Scientist: The target is a DUF982 domain-containing protein from the Rhizobium/Agrobacterium group, possibly just one domain of it. Its sequence is: MIIVLMIAEANHAIAPLKIEWGSFETLSTVEGLARCLIDQWPADCTTDAYVTALMVCAAVLTGGDEDTAEDARAAFVDAAHEVGLSVSPDDDFI

The binder is an antibody Fv, numbered sequentially along each chain, and it starts as: VH: EVQLQQSGAELVRPGASVKLSCTASGFTITDNPMHWVKQRPEQGLEWIGRIIVVVDRTEYDPSFQGKATITADTSSNTAYLELSSLTSEDTAVYYCTRANYRGRQPFDYWGQGTSVTVSS VL: DIQMTQSPASLSASVGETVTITCRASGNIRNYLAWYQQKQGKSPQLLVYNANNLADGVPSRFSGSGSGTQYSLKINSLQPEDFGSYYCQHSYSGRSLTFGGGTKLEVK

Co-folded model of the target and the binder:
Amino acid sequence: MIIVLMIAEANHAIAPLKIEWGSFETLSTVEGLARCLIDQWPADCTTDAYVTALMVCAAVLTGGDEDTAEDARAAFVDAAHEVGLSVSPDDDFI
Amino acid sequence: EVQLQQSGAELVRPGASVKLSCTASGFTITDNPMHWVKQRPEQGLEWIGRIIVVVDRTEYDPSFQGKATITADTSSNTAYLELSSLTSEDTAVYYCTRANYRGRQPFDYWGQGTSVTVSS
Amino acid sequence: DIQMTQSPASLSASVGETVTITCRASGNIRNYLAWYQQKQGKSPQLLVYNANNLADGVPSRFSGSGSGTQYSLKINSLQPEDFGSYYCQHSYSGRSLTFGGGTKLEVK
Repeated sequence: MIIVLMIAEANHAIAPLKIEWGSFETLSTVEGLARCLIDQWPADCTTDAYVTALMVCAAVLTGGDEDTAEDARAAFVDAAHEVGLSVSPDDDFI
Repeated sequence: EVQLQQSGAELVRPGASVKLSCTASGFTITDNPMHWVKQRPEQGLEWIGRIIVVVDRTEYDPSFQGKATITADTSSNTAYLELSSLTSEDTAVYYCTRANYRGRQPFDYWGQGTSVTVSS
Repeated sequence: DIQMTQSPASLSASVGETVTITCRASGNIRNYLAWYQQKQGKSPQLLVYNANNLADGVPSRFSGSGSGTQYSLKINSLQPEDFGSYYCQHSYSGRSLTFGGGTKLEVK
């Protein structure tokens, strides 16, 4: 999968997010957000907010200058909230 | 500059199939969802469906399931619409358009349209 | 599926008048609504997205408003280039993106 091959760059860091579905992992990079959208998203929950989150992640990972890692994180949270998937900050006391 | 260039007009017989193309420049079709829209003569706009290339998903309005097939070729930066089992109801102009993912998917750039005429 | 009811279907007006076109959705679409202008013989062009955001290059005489199930496009002080057809479209719900039936705006 084309997006999966982009996981080598850890410099796309985000403020960590804990997901409460799938692997129940903490996501700390845009690569992690993209992987979650592709591999762990419920099949009947691919709304327009999901597509936006996926496209923003892809833009960051391909080096576009209009979207930031913070934008990808926000779009991911919005997509999760739209369909009732629970996410929370995982490192908000540092 | 973003442009969508569509293939030329088609005159076809009932029962045949046709495959229309839409080549993008100024962006890659993996960066934005690509959509197809139908407009019959003197009629409004009908959404046909979309392809989300980065995750290889296609979605169709229920009224176009079985009629339309949307595909893409990333090497040529081209989206396709195939229409099968053509009837006079398929006589229309067909537009390709891209969705701007940042604006909650408005269609911000449109192709020039391809006229399909189904004539017995 | 969410259906869009657009009104009026046709409208005659003179240059300088103010007109309003409305769309009603059969369910809440949370401002995921766009407006398009189509001049005769041309492709549609985006005017408004997210219910009330003007697309780049659109004159300020155009404005969108509404929420929930009721949305409007207002054109202040019509210009000759504003005549043509107008369509609303929702982009809520991932299974179908429905256009309104259209409004043909003609010069009186």

Where does it sit?

Colleague: On a largely helical surface. Heavy P33, I52, V54 and V55 meet a hydrophobic patch around target V51, L54 and M55. In CDR-H3, heavy Y101 lies against target T52, M55 and V56, while heavy R102 forms salt bridges with target E66 and D67. Every structure and outcome here is computed, with effects drawn from comparing modelled interfaces rather than from measurement.

Scientist: I'd welcome your opinion on whether heavy V54W pushes the predicted affinity up or down.

Colleague: Down. This CDR-H2 valine packs against target I3 and M55, and with tryptophan the complex has no reliable pose. The large ring may not fit the space, so the baseline keeps valine.

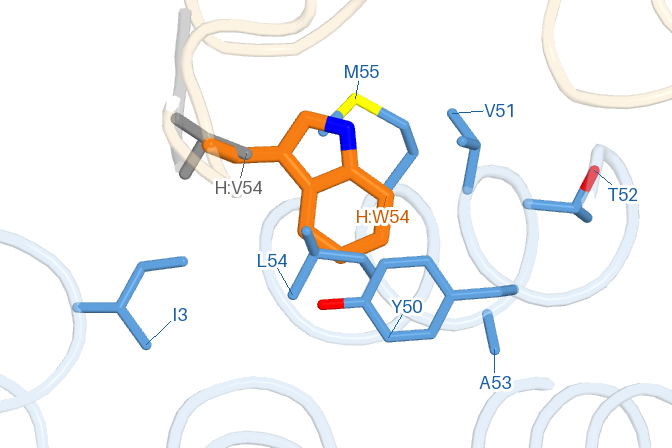
Heavy V54W laid onto the earlier pose near target I3, L54 and M55, with the old side chain gray, the new one orange and target residues blue. Dashes in these pictures mark polar contacts in a single prediction; the text counts only contacts that most of the models share.

Scientist: True or false: light Y92R is predicted to bind less tightly than the baseline.

Colleague: False; it comes out roughly equal and is not kept. The CDR-L3 tyrosine only grazes target D48 and E82, and arginine makes no lasting contact despite those nearby acids. Heavy Y101 also loses its packing on target T52.

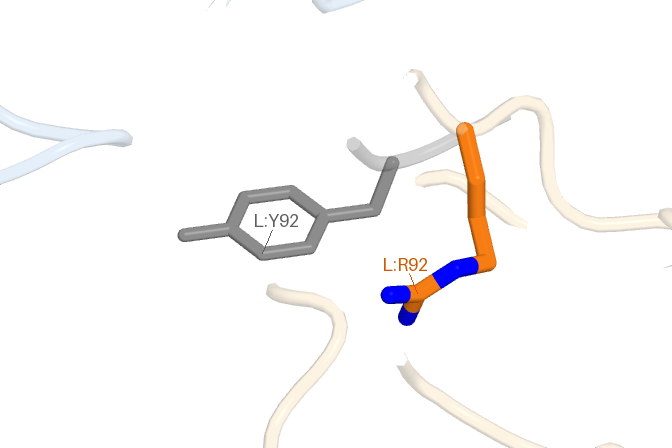
Light Y92R, with the old binder laid onto the new pose and no target residue close enough to draw.

Scientist: Is the light S91M mutant a stronger binder?

Colleague: No, it's predicted to be weaker, so serine stays. This CDR-L3 residue just brushes target D48, yet methionine leaves the pose uncertain. A long side chain may crowd the loop.

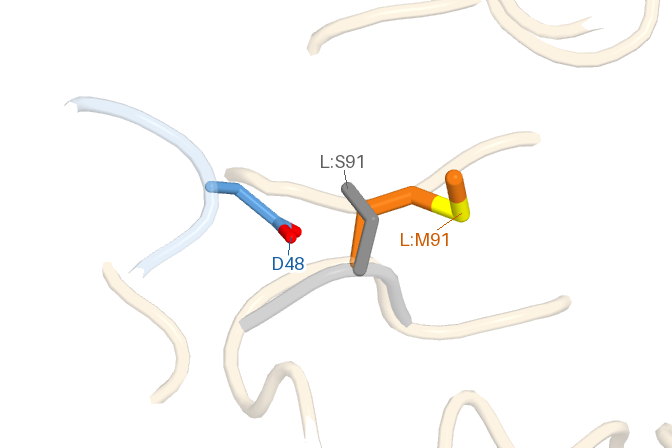
Light S91M laid onto the earlier pose beside target D48.

Scientist: Does heavy Q105N push the affinity up or down?

Colleague: Far up in the prediction, and it becomes the baseline. The CDR-H3 glutamine has no steady partner, whereas asparagine packs against target D48 and hydrogen-bonds to it. Being one carbon shorter probably puts the amide where the carboxylate can accept that bond. Elsewhere, heavy V55 gains target I38 and heavy Y101 loses packing on target T52.

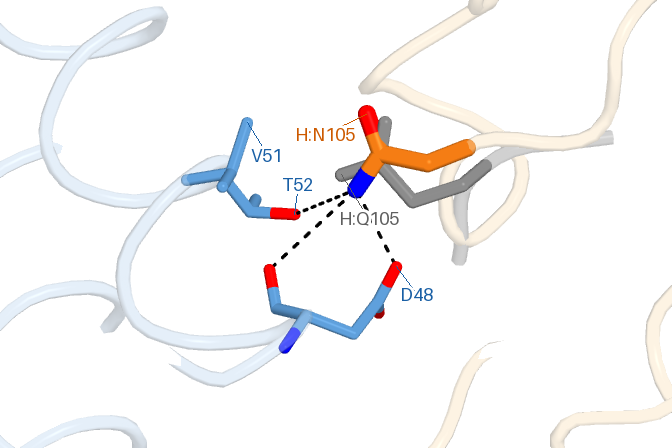
Heavy Q105N with target D48, V51 and T52.

Scientist: True or false: light I29V binds less tightly than this new baseline.

Colleague: False; modelled binding is about equal, and isoleucine stays. Neither side chain at this CDR-L1 position holds on to the target. Heavy P33 and Y101 gain some packing while heavy V54 loses its hold on target I3, with no net benefit.

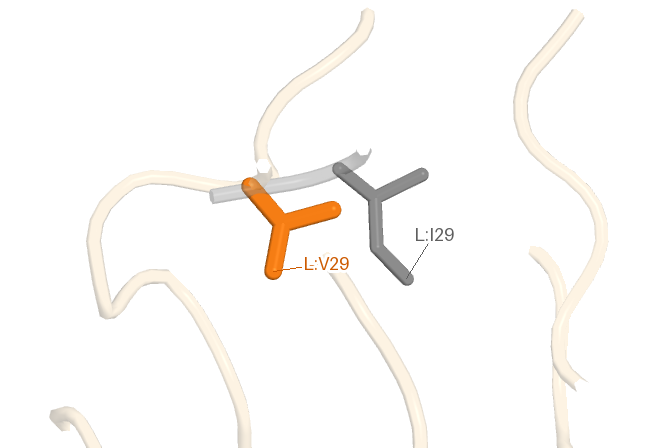
Light I29V, with no target residue close enough to draw.

Scientist: Is heavy Y101S + light Y32K a stronger binder?

Colleague: No, it's predicted to be far weaker, with no dependable pose, and is dropped. Heavy Y101 packs on target M55 and V56 and hydrogen-bonds to D67 and, through backbone, to T52. Light Y32, in CDR-L1, packs on target D48 and hydrogen-bonds to E82. Serine can hardly cover the same hydrophobic surface as a ring, but with both tyrosines changed, the loss can't be assigned to either.

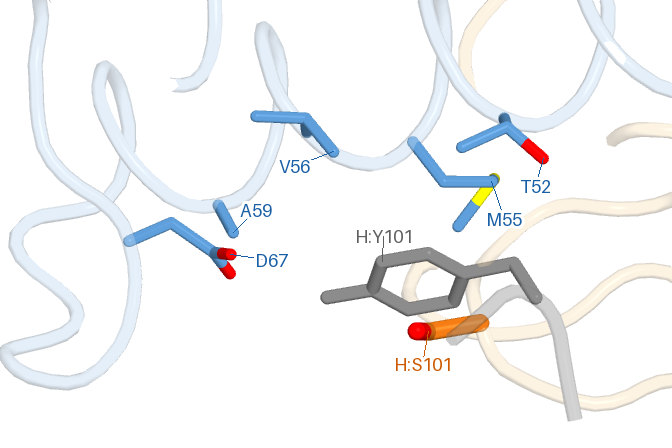
Heavy Y101S laid onto the earlier pose near target T52, M55, V56 and D67.

Scientist: What's your opinion of heavy V55W: affinity up or down?

Colleague: Up, as computed, and it joins the baseline. Valine at this CDR-H2 position reaches target I38 and L54. Tryptophan keeps both, adds I3, L5, A34, C57, A58 and L61, and hydrogen-bonds to the backbone of L54. It appears to fill a broad hydrophobic hollow, with its ring NH available as a donor. That seems to outweigh a lost backbone hydrogen bond between heavy V54 and target I3.

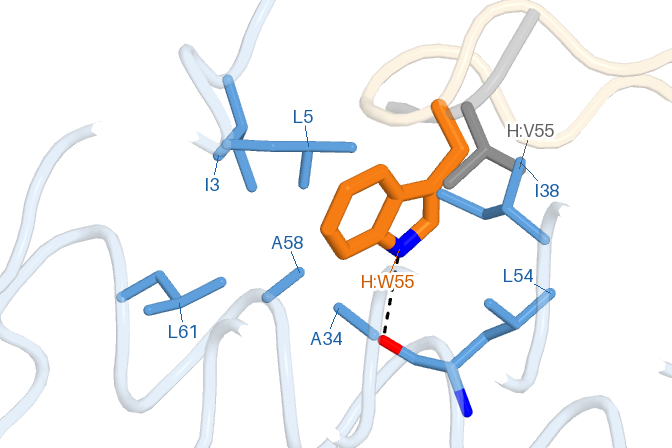
Heavy V55W among target I3, L5, A34, I38, L54, A58 and L61.

Scientist: True or false: heavy R50S binds less tightly than the baseline.

Colleague: True, it's predicted to bind far less tightly, so arginine stays. This CDR-H2 residue only skims target T46 and V51, and serine has no stable contact, which hardly explains so large a drop. Heavy W55 also loses target I3, A34 and C57, so the arginine may help position the loop.

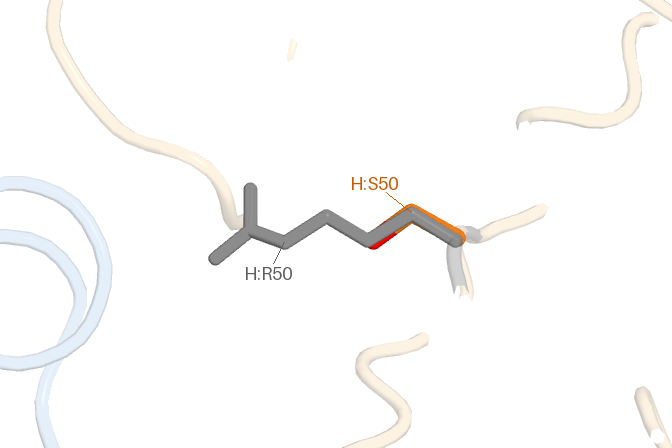
Heavy R50S, with the old binder laid onto the new pose and no target residue close enough to draw.

Scientist: Is heavy R57H a stronger binder?

Colleague: No, it's expected to bind about as well and isn't adopted. Histidine keeps this CDR-H2 arginine's hydrogen bond to target Y50 and adds packing on that residue. Heavy P33, I52 and E59 gain contacts too, but heavy V54 loses target I3 and M55, and the changes may cancel.

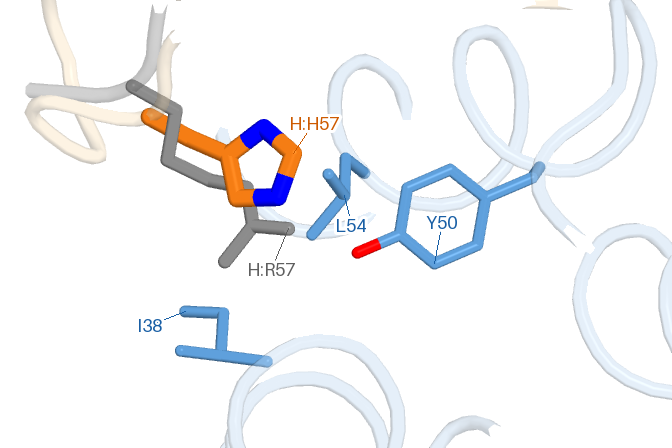
Heavy R57H with target I38, Y50 and L54.

Scientist: Which way does heavy P33I + W55T push the affinity?

Colleague: Far down in the prediction, with no trustworthy pose, so neither is kept. Heavy P33, in CDR-H1, rests on target M55, and heavy W55 fills the hollow. Threonine is probably too small and polar for that space, and replacing proline may reshape its loop. This mutant can't separate the two effects.

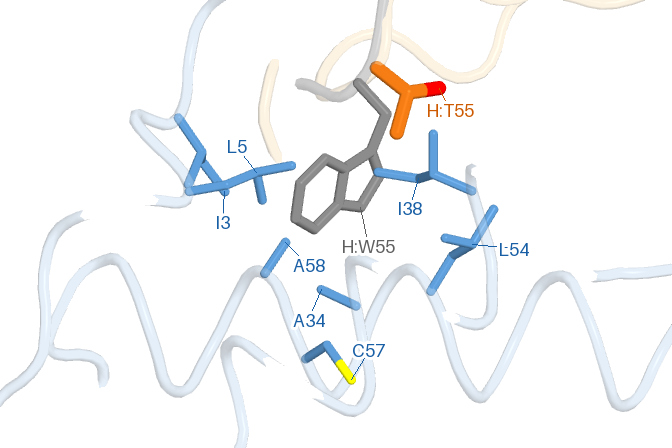
Heavy W55T laid onto the earlier pose among target A34, I38, L54, C57 and A58.

Scientist: True or false: heavy V53K + V54K binds less tightly than the baseline.

Colleague: True, and by a large predicted margin, so both valines stay. Heavy V53 lightly touches target I2, while its lysine replacement finds no regular partner. Heavy V54 packs on target I3, M55 and A58, but lysine keeps only A58. Heavy W55 also loses target I3 and L61, though heavy R57 gains packing on Y50. Two positive charges plausibly sit poorly against this nonpolar surface.

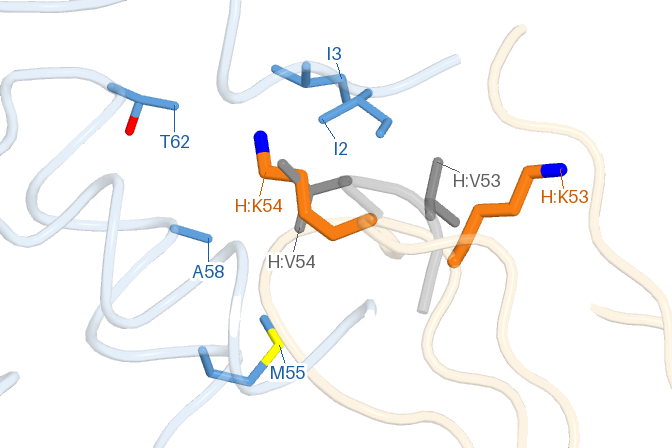
Heavy V53K + V54K with target I2, I3, M55, A58 and T62.

Scientist: Is heavy R57L + light R95S a stronger binder?

Colleague: Yes, it's predicted to be stronger, and both enter the baseline. Heavy position 57 trades its hydrogen bond to target Y50 for packing on L54, while heavy V54 loses target M55. In CDR-L3, light R95 grazes target A43 and T46, and serine grazes only T46. Leucine looks well suited to the hydrophobic patch, but neither mutation appears alone, so the credit belongs to the pair.

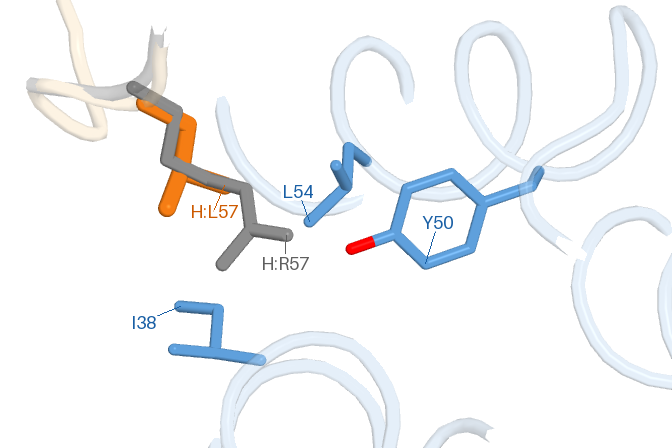
Heavy R57L with target I38, Y50 and L54.

Scientist: I'd welcome your view on whether heavy N32K + N105D moves the affinity up or down.

Colleague: Far down, as modelled, and the baseline stands. Heavy position 32, in CDR-H1, just brushes target M55 either way. Aspartate at heavy 105 loses both the hydrogen bond and the packing with target D48. Light Y32 loses D48 too, and heavy L57 loses target L54, although heavy V54 regains M55. Repulsion between two carboxylates is a likely cause, but the lysine may contribute.

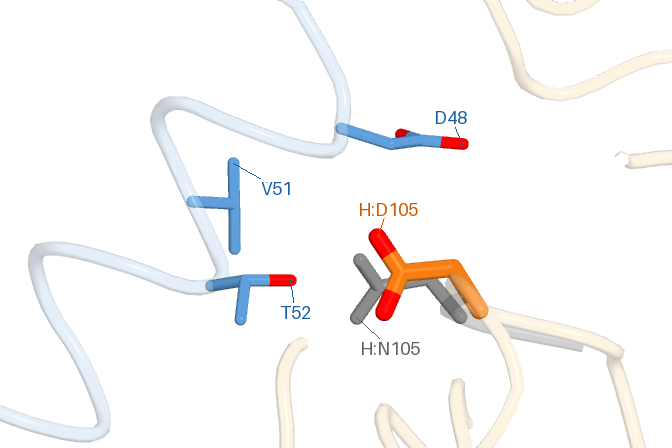
Heavy N105D with target D48, V51 and T52.

Scientist: True or false: light S91T + Y92F binds less tightly than the baseline.

Colleague: False; predicted binding is much the same, and the pair isn't kept. Threonine grazes target D48 as serine does. In this baseline light Y92 packs on target E82 and shares a backbone hydrogen bond with D48, and phenylalanine preserves both. Only a hydrogen bond to the backbone of E82 goes, suggesting that the hydroxyl is dispensable.

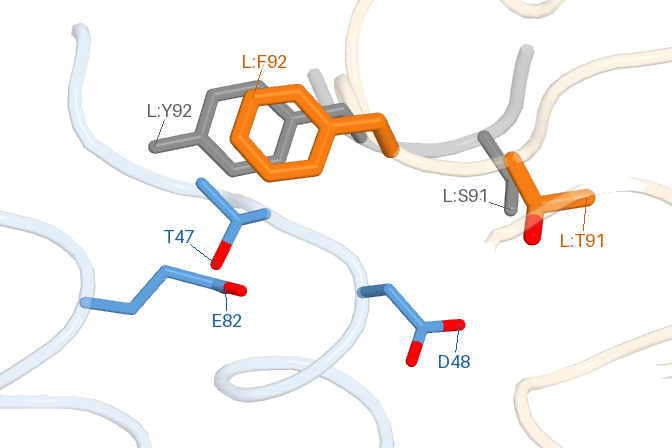
Light S91T + Y92F with target T47, D48 and E82.

Scientist: Is light Y32V a stronger binder?

Colleague: No, it's computed to bind about as well, so tyrosine stays. Valine still packs on target D48 but gives up the packing and hydrogen bond with E82. Heavy N105 loses its packing on D48, while heavy R104 gains a salt bridge there that may compensate. This tolerance points toward heavy Y101S in the earlier double tyrosine mutant, though lysine could behave differently from valine.

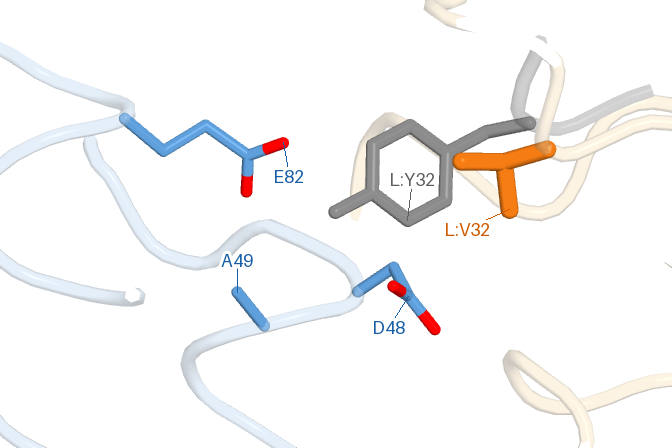
Light Y32V with target D48, A49 and E82.

Scientist: Does light S91T alone push the affinity up or down?

Colleague: Neither direction, it seems from the prediction, and serine stays. Both residues make only glancing contact with target D48. The position apparently has room for an extra methyl group, though not for methionine.

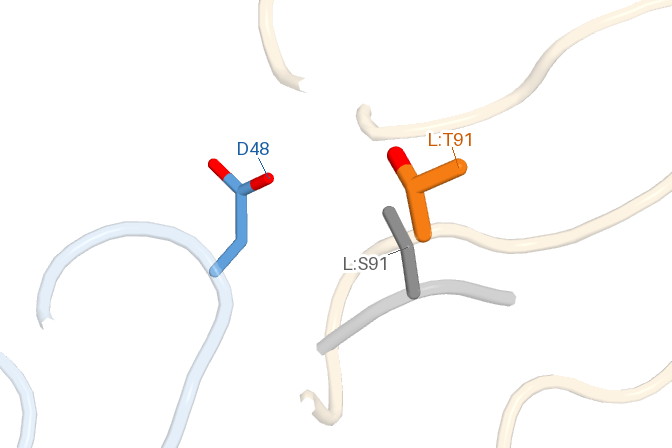
Light S91T beside target D48.

Scientist: Which design is best overall?

Colleague: The one carrying heavy Q105N + V55W + R57L and light R95S. It has a confidently modelled interface and is predicted to bind far better than the start. Its sequence is: VH: EVQLQQSGAELVRPGASVKLSCTASGFTITDNPMHWVKQRPEQGLEWIGRIIVVWDLTEYDPSFQGKATITADTSSNTAYLELSSLTSEDTAVYYCTRANYRGRNPFDYWGQGTSVTVSS VL: DIQMTQSPASLSASVGETVTITCRASGNIRNYLAWYQQKQGKSPQLLVYNANNLADGVPSRFSGSGSGTQYSLKINSLQPEDFGSYYCQHSYSGSSLTFGGGTKLEVK

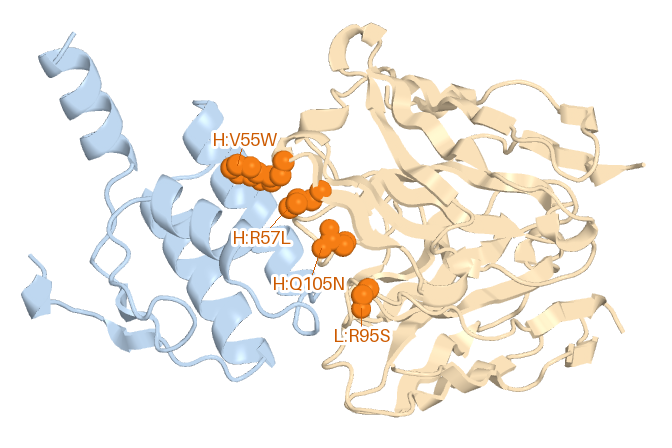
The whole final complex, with the target pale blue, the binder pale orange and side chains that differ from the start as orange spheres.

Scientist: So what does this target want from a binder?

Colleague: The predictions favor hydrophobic cover for its helical face, with polar partners at the acidic edges. Heavy 55 suits a large aromatic, tryptophan, in the hollow lined by target A34, I38, L54, C57, A58 and L61. Around it, heavy P33, I52, V54 and L57 supply smaller nonpolar side chains, and heavy Y101 covers target T52, M55 and V56. Heavy 105 suits a short neutral amide facing target D48. Heavy R102 pairs with target E66 and D67, though no mutant tests it.

Light Y32, Y92 and G94 meet target T46, D48 and E82, partly through backbone bonds, and the two tyrosines tolerate some substitution. The predictions argue against bulk at heavy 54 or light 91, and against serine in place of heavy R50, despite its slight contact. On the less certain evidence of paired mutations, they also disfavor lysines at heavy 53 and 54, shrinking heavy W55 or Y101, and an acid at heavy 105.